# Antibody recognition of an acidic patch on MazF4

The site considered here, on the endoribonuclease MazF4 from Actinomycetes, posed a mixed chemical problem. Acidic side chains, which are costly to remove from water, lay among leucines, a tyrosine and exposed backbone groups, and an antibody Fv had to accommodate them all. Every structure and binding outcome below came from a computational model's assessment of predicted interfaces, and none was measured.

Target sequence: MNRGMRSQAYQVDLGHGPKPWVILSNNSRNKNLDTVLAARITTTSKNAHIPTVVALTAADPLVGFALVDDIVQLYHEELTESLGALSAPTMQEISKALRIALP

Starting antibody: VH: EVQLVQSGAEVKKPGASVKVSCKASGYTFTTAAMHWVRQAPGQGLEWIGYIIRASGDATYRRKFQGRVTMTADTSTSTVYMELSSLRSEDTAVYYCARRDYGSHQLEYWGQGTLVTVSS VL: DVQVTQSPSSLSASVGDRVTITCRSSQSVLSIKGINSLSWYLHKPGKAPQLLIYEASNRASGVPDRFSGSGSGTDFTLTISSLQPEDFATYYCQQILYSPRTFGQGTKVEIK

Computed backbone of the complex, before any changes:
């Protein structure tokens, strides 16, 4: 029933045009709640050295950096265009970054 | 400014189908979801589901799964809700509605379409 | 599904009265971000529903200040401080934390 699942990336437009987001929340939550928790994917490298910024790799369906400490609640209906799923290694790095951001 | 204009009232027999349209006008060219809500006589409001206009992907409440189909025509800024195998309990006013990005709630509503199912 | 129950189902009141409607959710609707995912709507026959309150206590744009919302978790209240002739309607709460989003059964406010 609900469309957003962990590791999937989507375009989301929050009033400033579509931007890519990756879903972080576990699938039990994703299936039961009207929302997901997600991190923004950006193309800028200004803060790439920060431990909670995870670089995407050639195994991922898009280029950029996941800003894992900037977690936003998104409604499933805001997930407009699927961009594919991030790779398992990238999602492992995201999980590590979450442990840094959330003691 | 968002305006949602729905098609007119319909009278149908049990077992038939009905297709209700909802045209967005004004400043409404966003890709946001369009929701459908109904109210049967003497009953409260009931959420049916939504369609993502850009992709055509729809999500339906389990109760309506298999009987409801939502479609979108982005060239005319119109969404459609079709309900099949109509029963007398499907008699209701059907509303389309869209979320406001500020409140995250259904703030823009169509005028409603009365669908009457009678033998 | 998460059940949302309103009380009372109906009430009679006069212009100028203070009216209180309650809404109870079978599960807490307080999100991990500390936001109560509970809305109030007004609905008159022949009109589209109107959003009054979002996130339990925020008035929607254009809603008069006689409408206020309060509560957290499972228990919520809509208050109309001084009832006006245009306020005779049916009021619904809705939770939007859990899928599917669900409305309360409604509270009809009638002229005495």
């Amino acid at each position: 029933m609900n469309r957003g699942m962990r590791s999937q990336a989507y375009q989301v437009d929050l009033g400033h045009g579509p931007k890519p987001w990756v879903i972080l929340s576990n699938n039990s939550r994703n299936k039961n709640l009207d929302t997901v928790l997600a991190a923004r994917i950006t193309t800028t490298s200004k803060n790439a050295h920060i431990p909670t910024v995870v670089a995407l790799t050639a195994a991922d369906p898009l280029v950029g950096f996941a800003l894992v400490d900037d977690i936003v609640q998104l409604y499933h209906e805001e997930l407009t265009e699927s961009l594919g799923a991030l790779s398992a290694p990238t999602m492992q790095e995201i999980s590590k970054a979450l442990r840094i951001a959330l003691p | 400014e968002v305006q949602l204009v729905q098609s007119g009232a319909e009278v149908k027999k049990p077992g038939a189908s009905v297709k209700v349209s909802c045209k967005a006008s004004g400043y409404t060219f966003t890709t946001a979801a369009m929701h459908w809500v109904r109210q049967a006589p003497g009953q409260g409001l009931e959420w049916i589901g939504y369609i993502i206009r850009a992709s055509g992907d729809a999500t339906y409440r389990r109760k309506f799964q298999g009987r409801v189909t939502m479609t979108a025509d982005t060239s005319t800024s119109t969404v459609y809700m079709e309900l099949s195998s109509l029963r007398s309990e499907d008699t209701a006013v059907y509303y389309c509605a869209r979320r406001d990005y500020g409140s995250h709630q259904l703030e823009y509503w169509g005028q409603g379409t009365l669908v009457t199912v009678s033998s | 599904d998460v059940q949302v129950t309103q009380s009372p189902s109906s009430l009679s009141a006069s212009v100028g009265d203070r009216v209180t409607i309650t809404c109870r959710s079978s599960q807490s609707v307080l999100s991990i971000k500390g936001i109560n995912s509970l809305s109030w709507y007004l609905h008159k026959p022949g009109k589209a529903p109107q959003l009054l309150i979002y996130e339990a206590s925020n008035r929607a744009s254009g809603v008069p200040d006689r409408f206020s919302g309060s509560g957290s978790g499972t228990d919520f209240t809509l208050t109309i401080s001084s009832l006006q002739p245009e306020d005779f309607a049916t009021y619904y709460c809705q939770q939007i934390l859990y899928s599917p989003r669900t409305f309360g059964q409604g509270t009809k406010v009638e002229i005495k």

Numbering runs sequentially along each chain. Antibody residues are marked VH or VL, and all others belong to the target.

In the starting model, target Glu77 formed salt bridges with VH Arg99 and VL Arg101 and a hydrogen bond with VH His35. VL Arg101 also paired with target Asp34, while VH His104 and VL Ile96 rested against target Tyr75. Each trial was made from and compared with the current lead, initially this design.

## Trial 1: VH Ala33 to Lys, VH Arg99 to Phe, VL Arg101 to His

Changing VH Ala33 to Lys, VH Arg99 to Phe and VL Arg101 to His gave a poorer predicted binder. All the original residues had contacted target Glu77. The variant could not be placed reliably, so the loss of the arginine salt bridges was only a plausible cause.

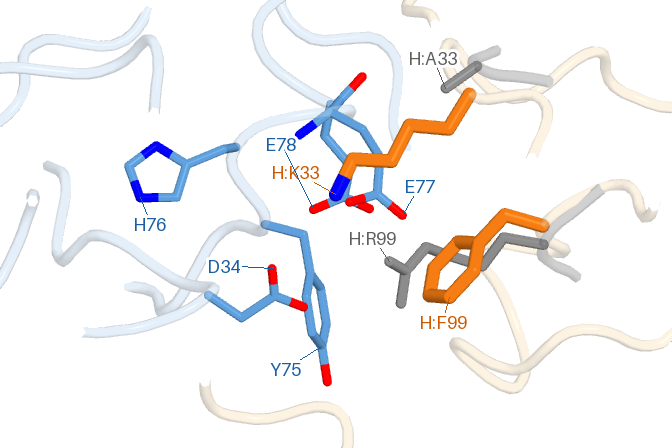
VH Arg99 to Phe and VH Ala33 to Lys, laid onto the earlier pose near target Asp34, Glu77 and Glu78, with old side chains gray, new ones orange and target residues blue. Each close-up shows one of several predicted models, with close polar atoms joined by dashes; some don't hold up in repeat predictions, and the text doesn't count them.

## Trial 2: VH Arg99 to Lys

VH Arg99 to Lys was predicted to be tolerated, but was not carried forward. Lysine kept the salt bridge to target Glu77, and VH Tyr101 gained contact with target Leu14. In this setting, either positive side chain appeared to serve.

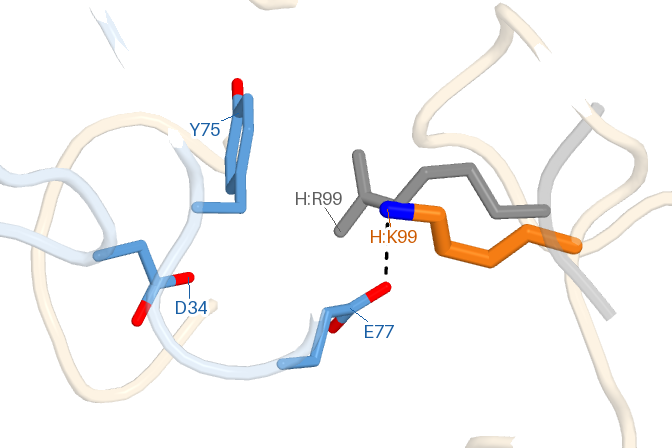
VH Arg99 to Lys, with target Asp34, Tyr75 and Glu77.

## Trial 3: VH His35 to Tyr, VH Asp57 to Lys, VH Thr59 to Tyr

Computed binding went down with VH His35 to Tyr, VH Asp57 to Lys and VH Thr59 to Tyr. The old residues had, respectively, hydrogen-bonded to target Glu77, paired with Arg3 and touched Met1. No dependable structure emerged. Lysine may have repelled Arg3, but its effect was not isolated.

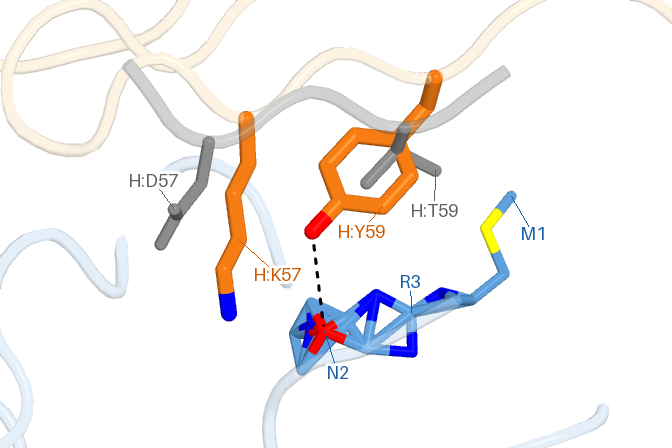
VH Thr59 to Tyr and VH Asp57 to Lys, with target Met1, Asn2 and Arg3.

## Trial 4: VH Arg99 to Phe

On its own, VH Arg99 to Phe was disfavored by the calculation. The new geometry was uncertain, but a phenyl ring could not replace the salt bridge to target Glu77. Together with the tolerance for lysine, this suggested a need for positive charge.

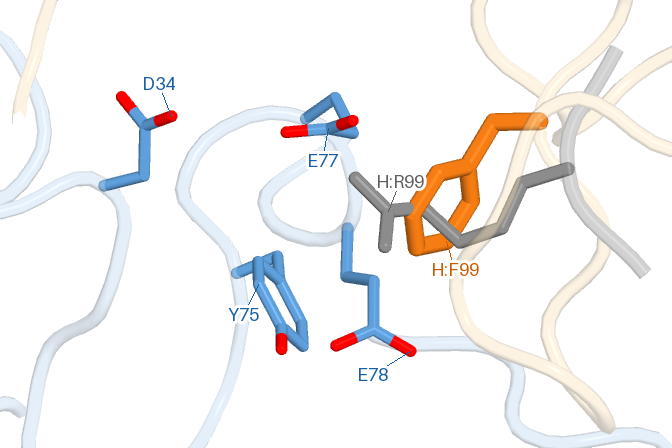
VH Arg99 to Phe, with target Asp34, Tyr75, Glu77 and Glu78.

## Trial 5: VH Thr31 to Phe, VL Ser31 to Met, VL Tyr98 to Asn

VH Thr31 to Phe, VL Ser31 to Met and VL Tyr98 to Asn left computed binding about level and were not kept. The phenylalanine and methionine made fuller contact with target Thr80 and Gln73, respectively, while the asparagine stayed against Leu33 and hydrogen-bonded to the Asp34 backbone.

The antibody also shifted. VL Ile32 engaged target Ile71 through Gln73, but VH Tyr50 left Glu77 and VH Thr59 left Met1, so gains and losses may have cancelled.

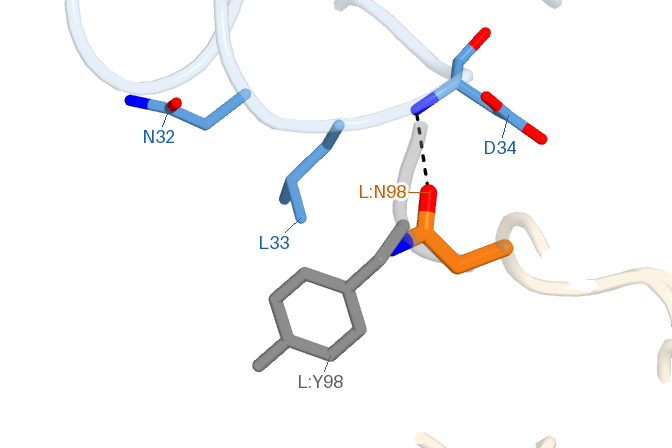
VL Tyr98 to Asn, with target Asn32, Leu33 and Asp34.

## Trial 6: VL Tyr98 to Asn

With VL Tyr98 to Asn alone, the antibody was predicted to bind more weakly. The tyrosine had lain against target Leu33, which a small polar residue would probably cover less well, although no reliable model showed this. The accompanying changes in trial 5 had apparently compensated.

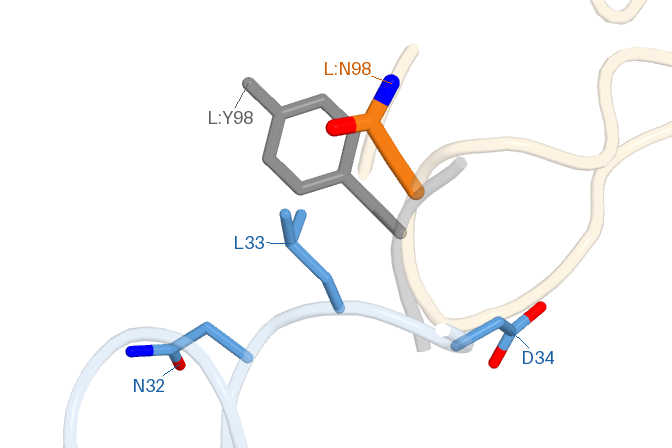
VL Tyr98 to Asn as a single change, with target Asn32, Leu33 and Asp34.

## Trial 7: VL Leu97 to Phe

VL Leu97 to Phe produced a better predicted binder, which became the current lead. Leucine had contributed only a main-chain hydrogen bond with target Asp34. Phenylalanine preserved it and also reached target Leu33. The added nonpolar contact probably outweighed the separation of VH Thr59 from target Met1.

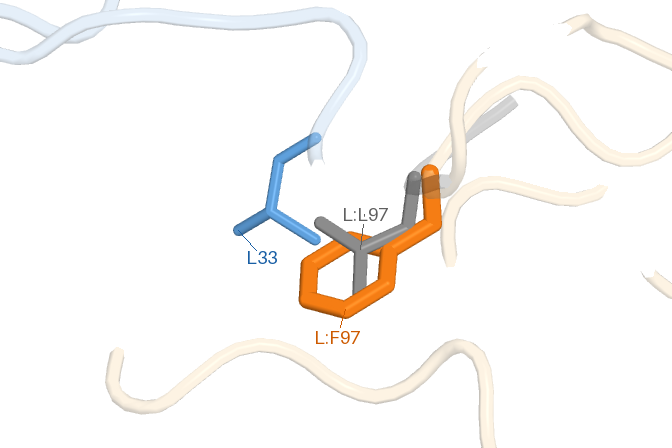
VL Leu97 to Phe, with target Leu33.

## Trial 8: VH His35 to Tyr, VH Tyr50 to Thr, VL Ser99 to Ile

The combination of VH His35 to Tyr, VH Tyr50 to Thr and VL Ser99 to Ile was predicted to be severely damaging. The original VH residues had hydrogen-bonded to target Glu77, and the serine to Asn2 and the Asn32 backbone. Disruption of these bonds was a reasonable explanation, but the variant had no trustworthy structure and no single change could be blamed.

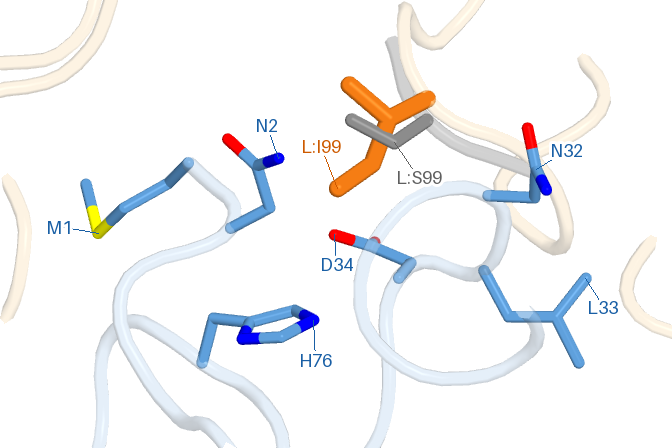
VL Ser99 to Ile, with target residues including Asn2, Asn32 and Asp34.

## Trial 9: VH His104 to Arg

Computed binding went up sharply with VH His104 to Arg, and the change was carried forward. Histidine had simply rested against target Tyr75. Arginine kept that contact while adding a salt bridge to Glu78 and a hydrogen bond to the Gln73 backbone, so its length and charge both seemed useful.

Nearby, VH Arg99 exchanged its salt bridge with target Glu77 for one with Glu78 and bonded to the Asp13 backbone. VL Ser31 also gained a hydrogen bond to target Gln73.

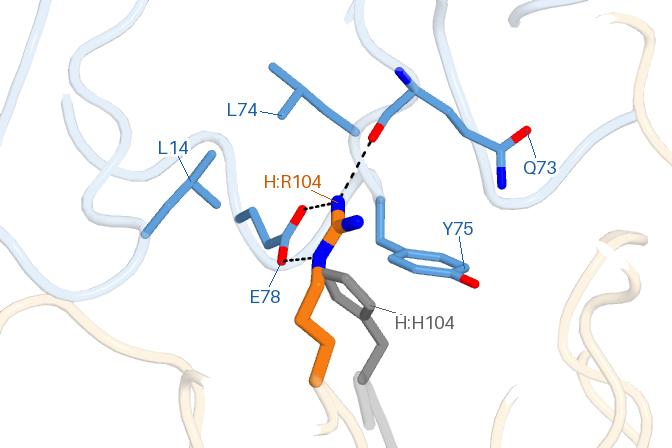
VH His104 to Arg, with target residues including Gln73, Tyr75 and Glu78.

## Trial 10: VH Arg99 to Asn

VH Arg99 to Asn made a far poorer predicted binder. Arginine had linked target Glu78 and the Asp13 backbone. Asparagine, short and neutral, presumably could not do the same, although its placement remained unresolved.

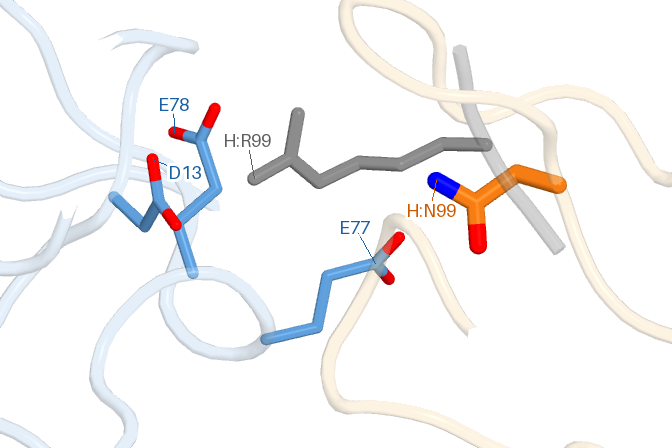
VH Arg99 to Asn, with target Asp13, Glu77 and Glu78.

## Trial 11: VH Arg104 to Leu

The calculation strongly disfavored VH Arg104 to Leu. Leucine still touched target Tyr75 and Glu78, but the salt bridge and the bond to the Gln73 backbone disappeared, and VH Arg99 returned to Glu77. As with histidine, occupying the space seemed a poor substitute for arginine's polar interactions.

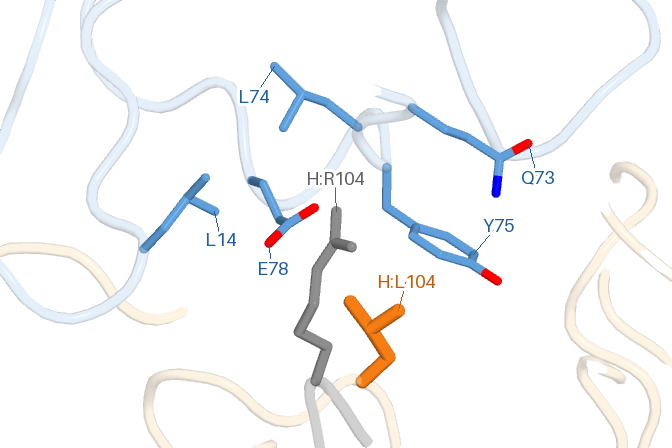
VH Arg104 to Leu, with target residues including Gln73, Tyr75 and Glu78.

## Trial 12: VL Arg101 to Lys

After VL Arg101 to Lys, the antibody was predicted to bind about as tightly, and the current lead stood. Lysine maintained the salt bridges to target Asp34 and Glu77, suggesting that charge mattered more than exact shape. VH His35 lost its hydrogen bond to Glu77, while VL Ser99 gained one to Asn2.

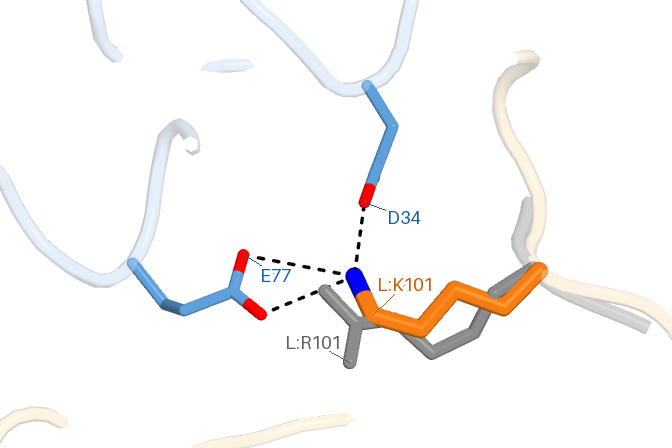
VL Arg101 to Lys, with target Asp34 and Glu77.

## Trial 13: VH Ile52 to Ala, VH Arg99 to Lys, VL Phe97 to Leu

VH Ile52 to Ala, VH Arg99 to Lys and VL Phe97 to Leu together sent computed binding steeply down. Alanine lost isoleucine's contacts with target Glu77 and Thr80, and leucine gave up Leu33, reversing trial 7. Lysine paired with Glu77 in place of Glu78 and lacked the bond to Asp13. Its earlier tolerance need not have held beside VH Arg104, but this trial could not apportion the loss.

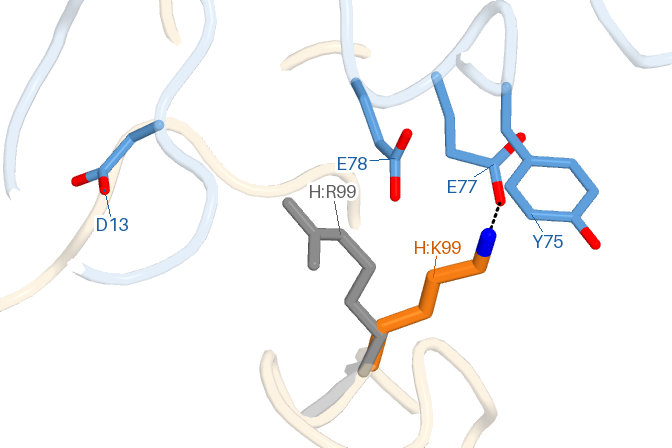
VH Arg99 to Lys, with target Asp13, Tyr75, Glu77 and Glu78.

## Trial 14: VH Ala32 to Phe

VH Ala32 to Phe was roughly neutral in the calculation and was not retained. Alanine had only grazed target Thr80, and phenylalanine found no consistent partner. The extra bulk apparently lay outside the useful interface.

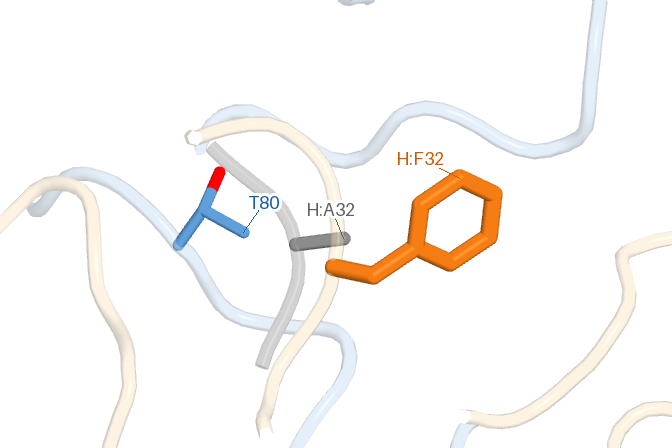
VH Ala32 to Phe, with target Thr80.

## Trial 15: VL Ile32 to Phe, VL Ile35 to Arg, VL Ser37 to Asp

With VL Ile32 to Phe, VL Ile35 to Arg and VL Ser37 to Asp, the antibody was predicted to bind more tightly and became the current lead. Where VL Ile32 had brushed target Leu37, phenylalanine covered Leu37, Ile71 and Gln73. Arginine kept the contact with Gln73, bonded to its backbone and reached Tyr75. Aspartate preserved serine's hydrogen bond to Tyr75, which also gained VH Gln105 as a partner.

Fuller coverage of this target strand probably explained the gain, but the credit belonged to the set.

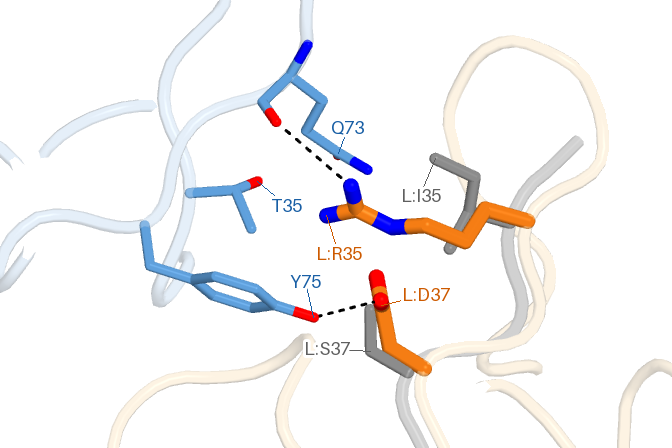
VL Ile35 to Arg and VL Ser37 to Asp, with target Thr35, Gln73 and Tyr75.

## Trial 16: VH Arg104 to His, VL Arg35 to Thr, VL Asp37 to Ala

Changing VH Arg104 to His, VL Arg35 to Thr and VL Asp37 to Ala yielded a much poorer predicted binder. Histidine retained only the contact with target Tyr75, and neither new VL residue engaged the target steadily. These positions thus lost their polar links to Gln73, Tyr75 and Glu78. Trial 9 implicated the histidine, while the share of the VL changes remained unknown.

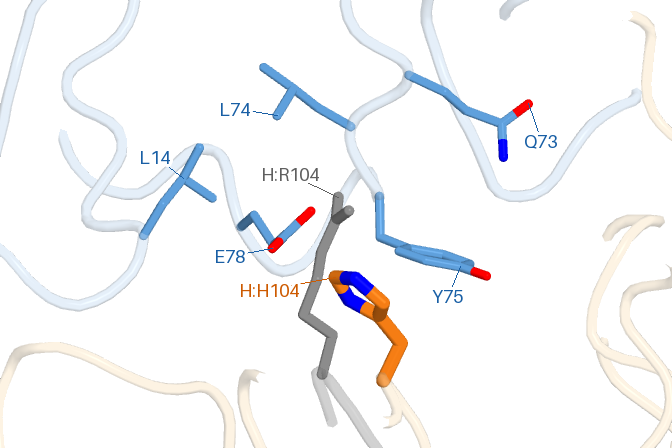
VH Arg104 to His, with target residues including Gln73, Tyr75 and Glu78.

## Trial 17: VH Thr31 to Ser

Computed binding was essentially unchanged by VH Thr31 to Ser, so threonine stayed. Serine made fuller contact with target Thr80, but this peripheral interaction seemed to count for little.

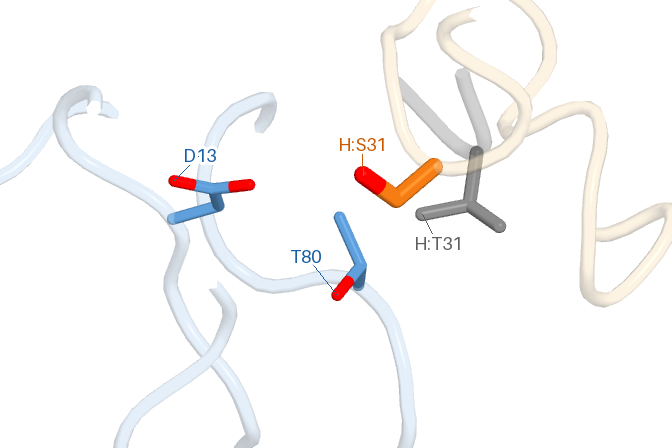
VH Thr31 to Ser, with target Asp13 and Thr80.

## Trial 18: VH His35 to Lys

VH His35 to Lys was predicted to be damaging. Histidine had lain against target Glu77 and hydrogen-bonded to it, whereas lysine made no lasting target contact. VH Arg99 also lost its bond to the Asp13 backbone. Positive charge near an acid was apparently insufficient without suitable geometry.

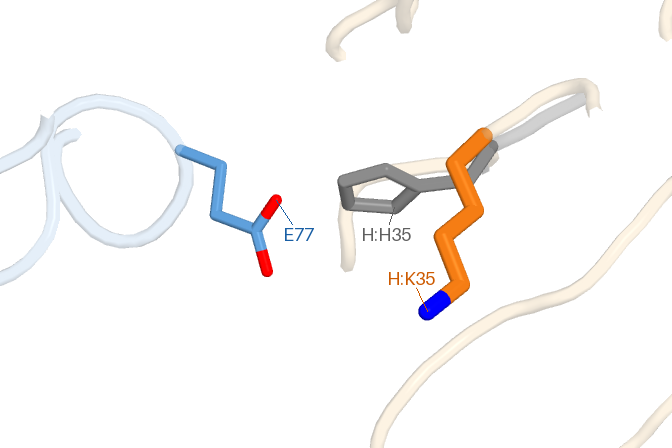
VH His35 to Lys, with target Glu77.

## What the target asked of a binder

The best design came from trial 15 and was a far better predicted binder than the start, with a confidently modelled interface. It carried VH His104 to Arg, VL Ile32 to Phe, VL Ile35 to Arg, VL Ser37 to Asp and VL Leu97 to Phe.

Final antibody: VH: EVQLVQSGAEVKKPGASVKVSCKASGYTFTTAAMHWVRQAPGQGLEWIGYIIRASGDATYRRKFQGRVTMTADTSTSTVYMELSSLRSEDTAVYYCARRDYGSRQLEYWGQGTLVTVSS VL: DVQVTQSPSSLSASVGDRVTITCRSSQSVLSFKGRNDLSWYLHKPGKAPQLLIYEASNRASGVPDRFSGSGSGTDFTLTISSLQPEDFATYYCQQIFYSPRTFGQGTKVEIK

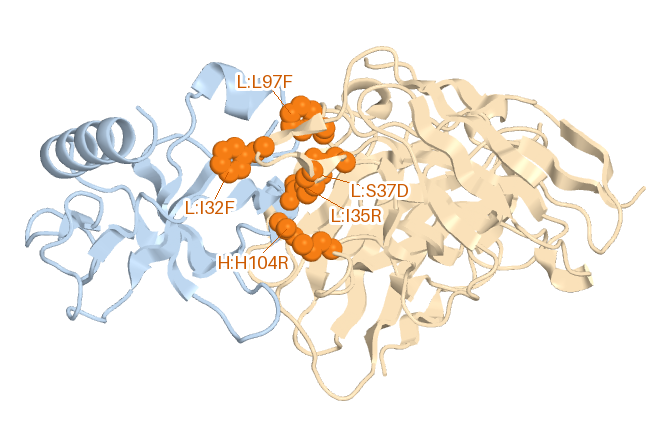
The final complex, with the target pale blue, the antibody pale orange and side chains that differ from the start as orange spheres.

Above all, the predictions favored long, positive side chains placed to reach the target's acids. VH Arg99 and VH Arg104 each combined a salt bridge to Glu78 with a hydrogen bond to the target backbone. At VL position 101, either arginine or lysine served Asp34 and Glu77, while VH position 35 did best with histidine.

Around this core, the calculation favored aromatic rings at VL positions 97 and 98 against target Leu33. It also favored VL Phe32, VL Arg35 and VL Asp37 as a group, covering target Leu37, Ile71, Gln73 and Tyr75. VH Tyr50, VH Ile52 and VH Asp57 met target Arg3, but were changed only in combinations, so their individual worth was unsettled.

The predictions argued against neutral replacements for the core VH arginines, lysine at VH position 35 and an uncompensated asparagine at VL position 98. They gave no reason to add bulk at the rim near target Thr80.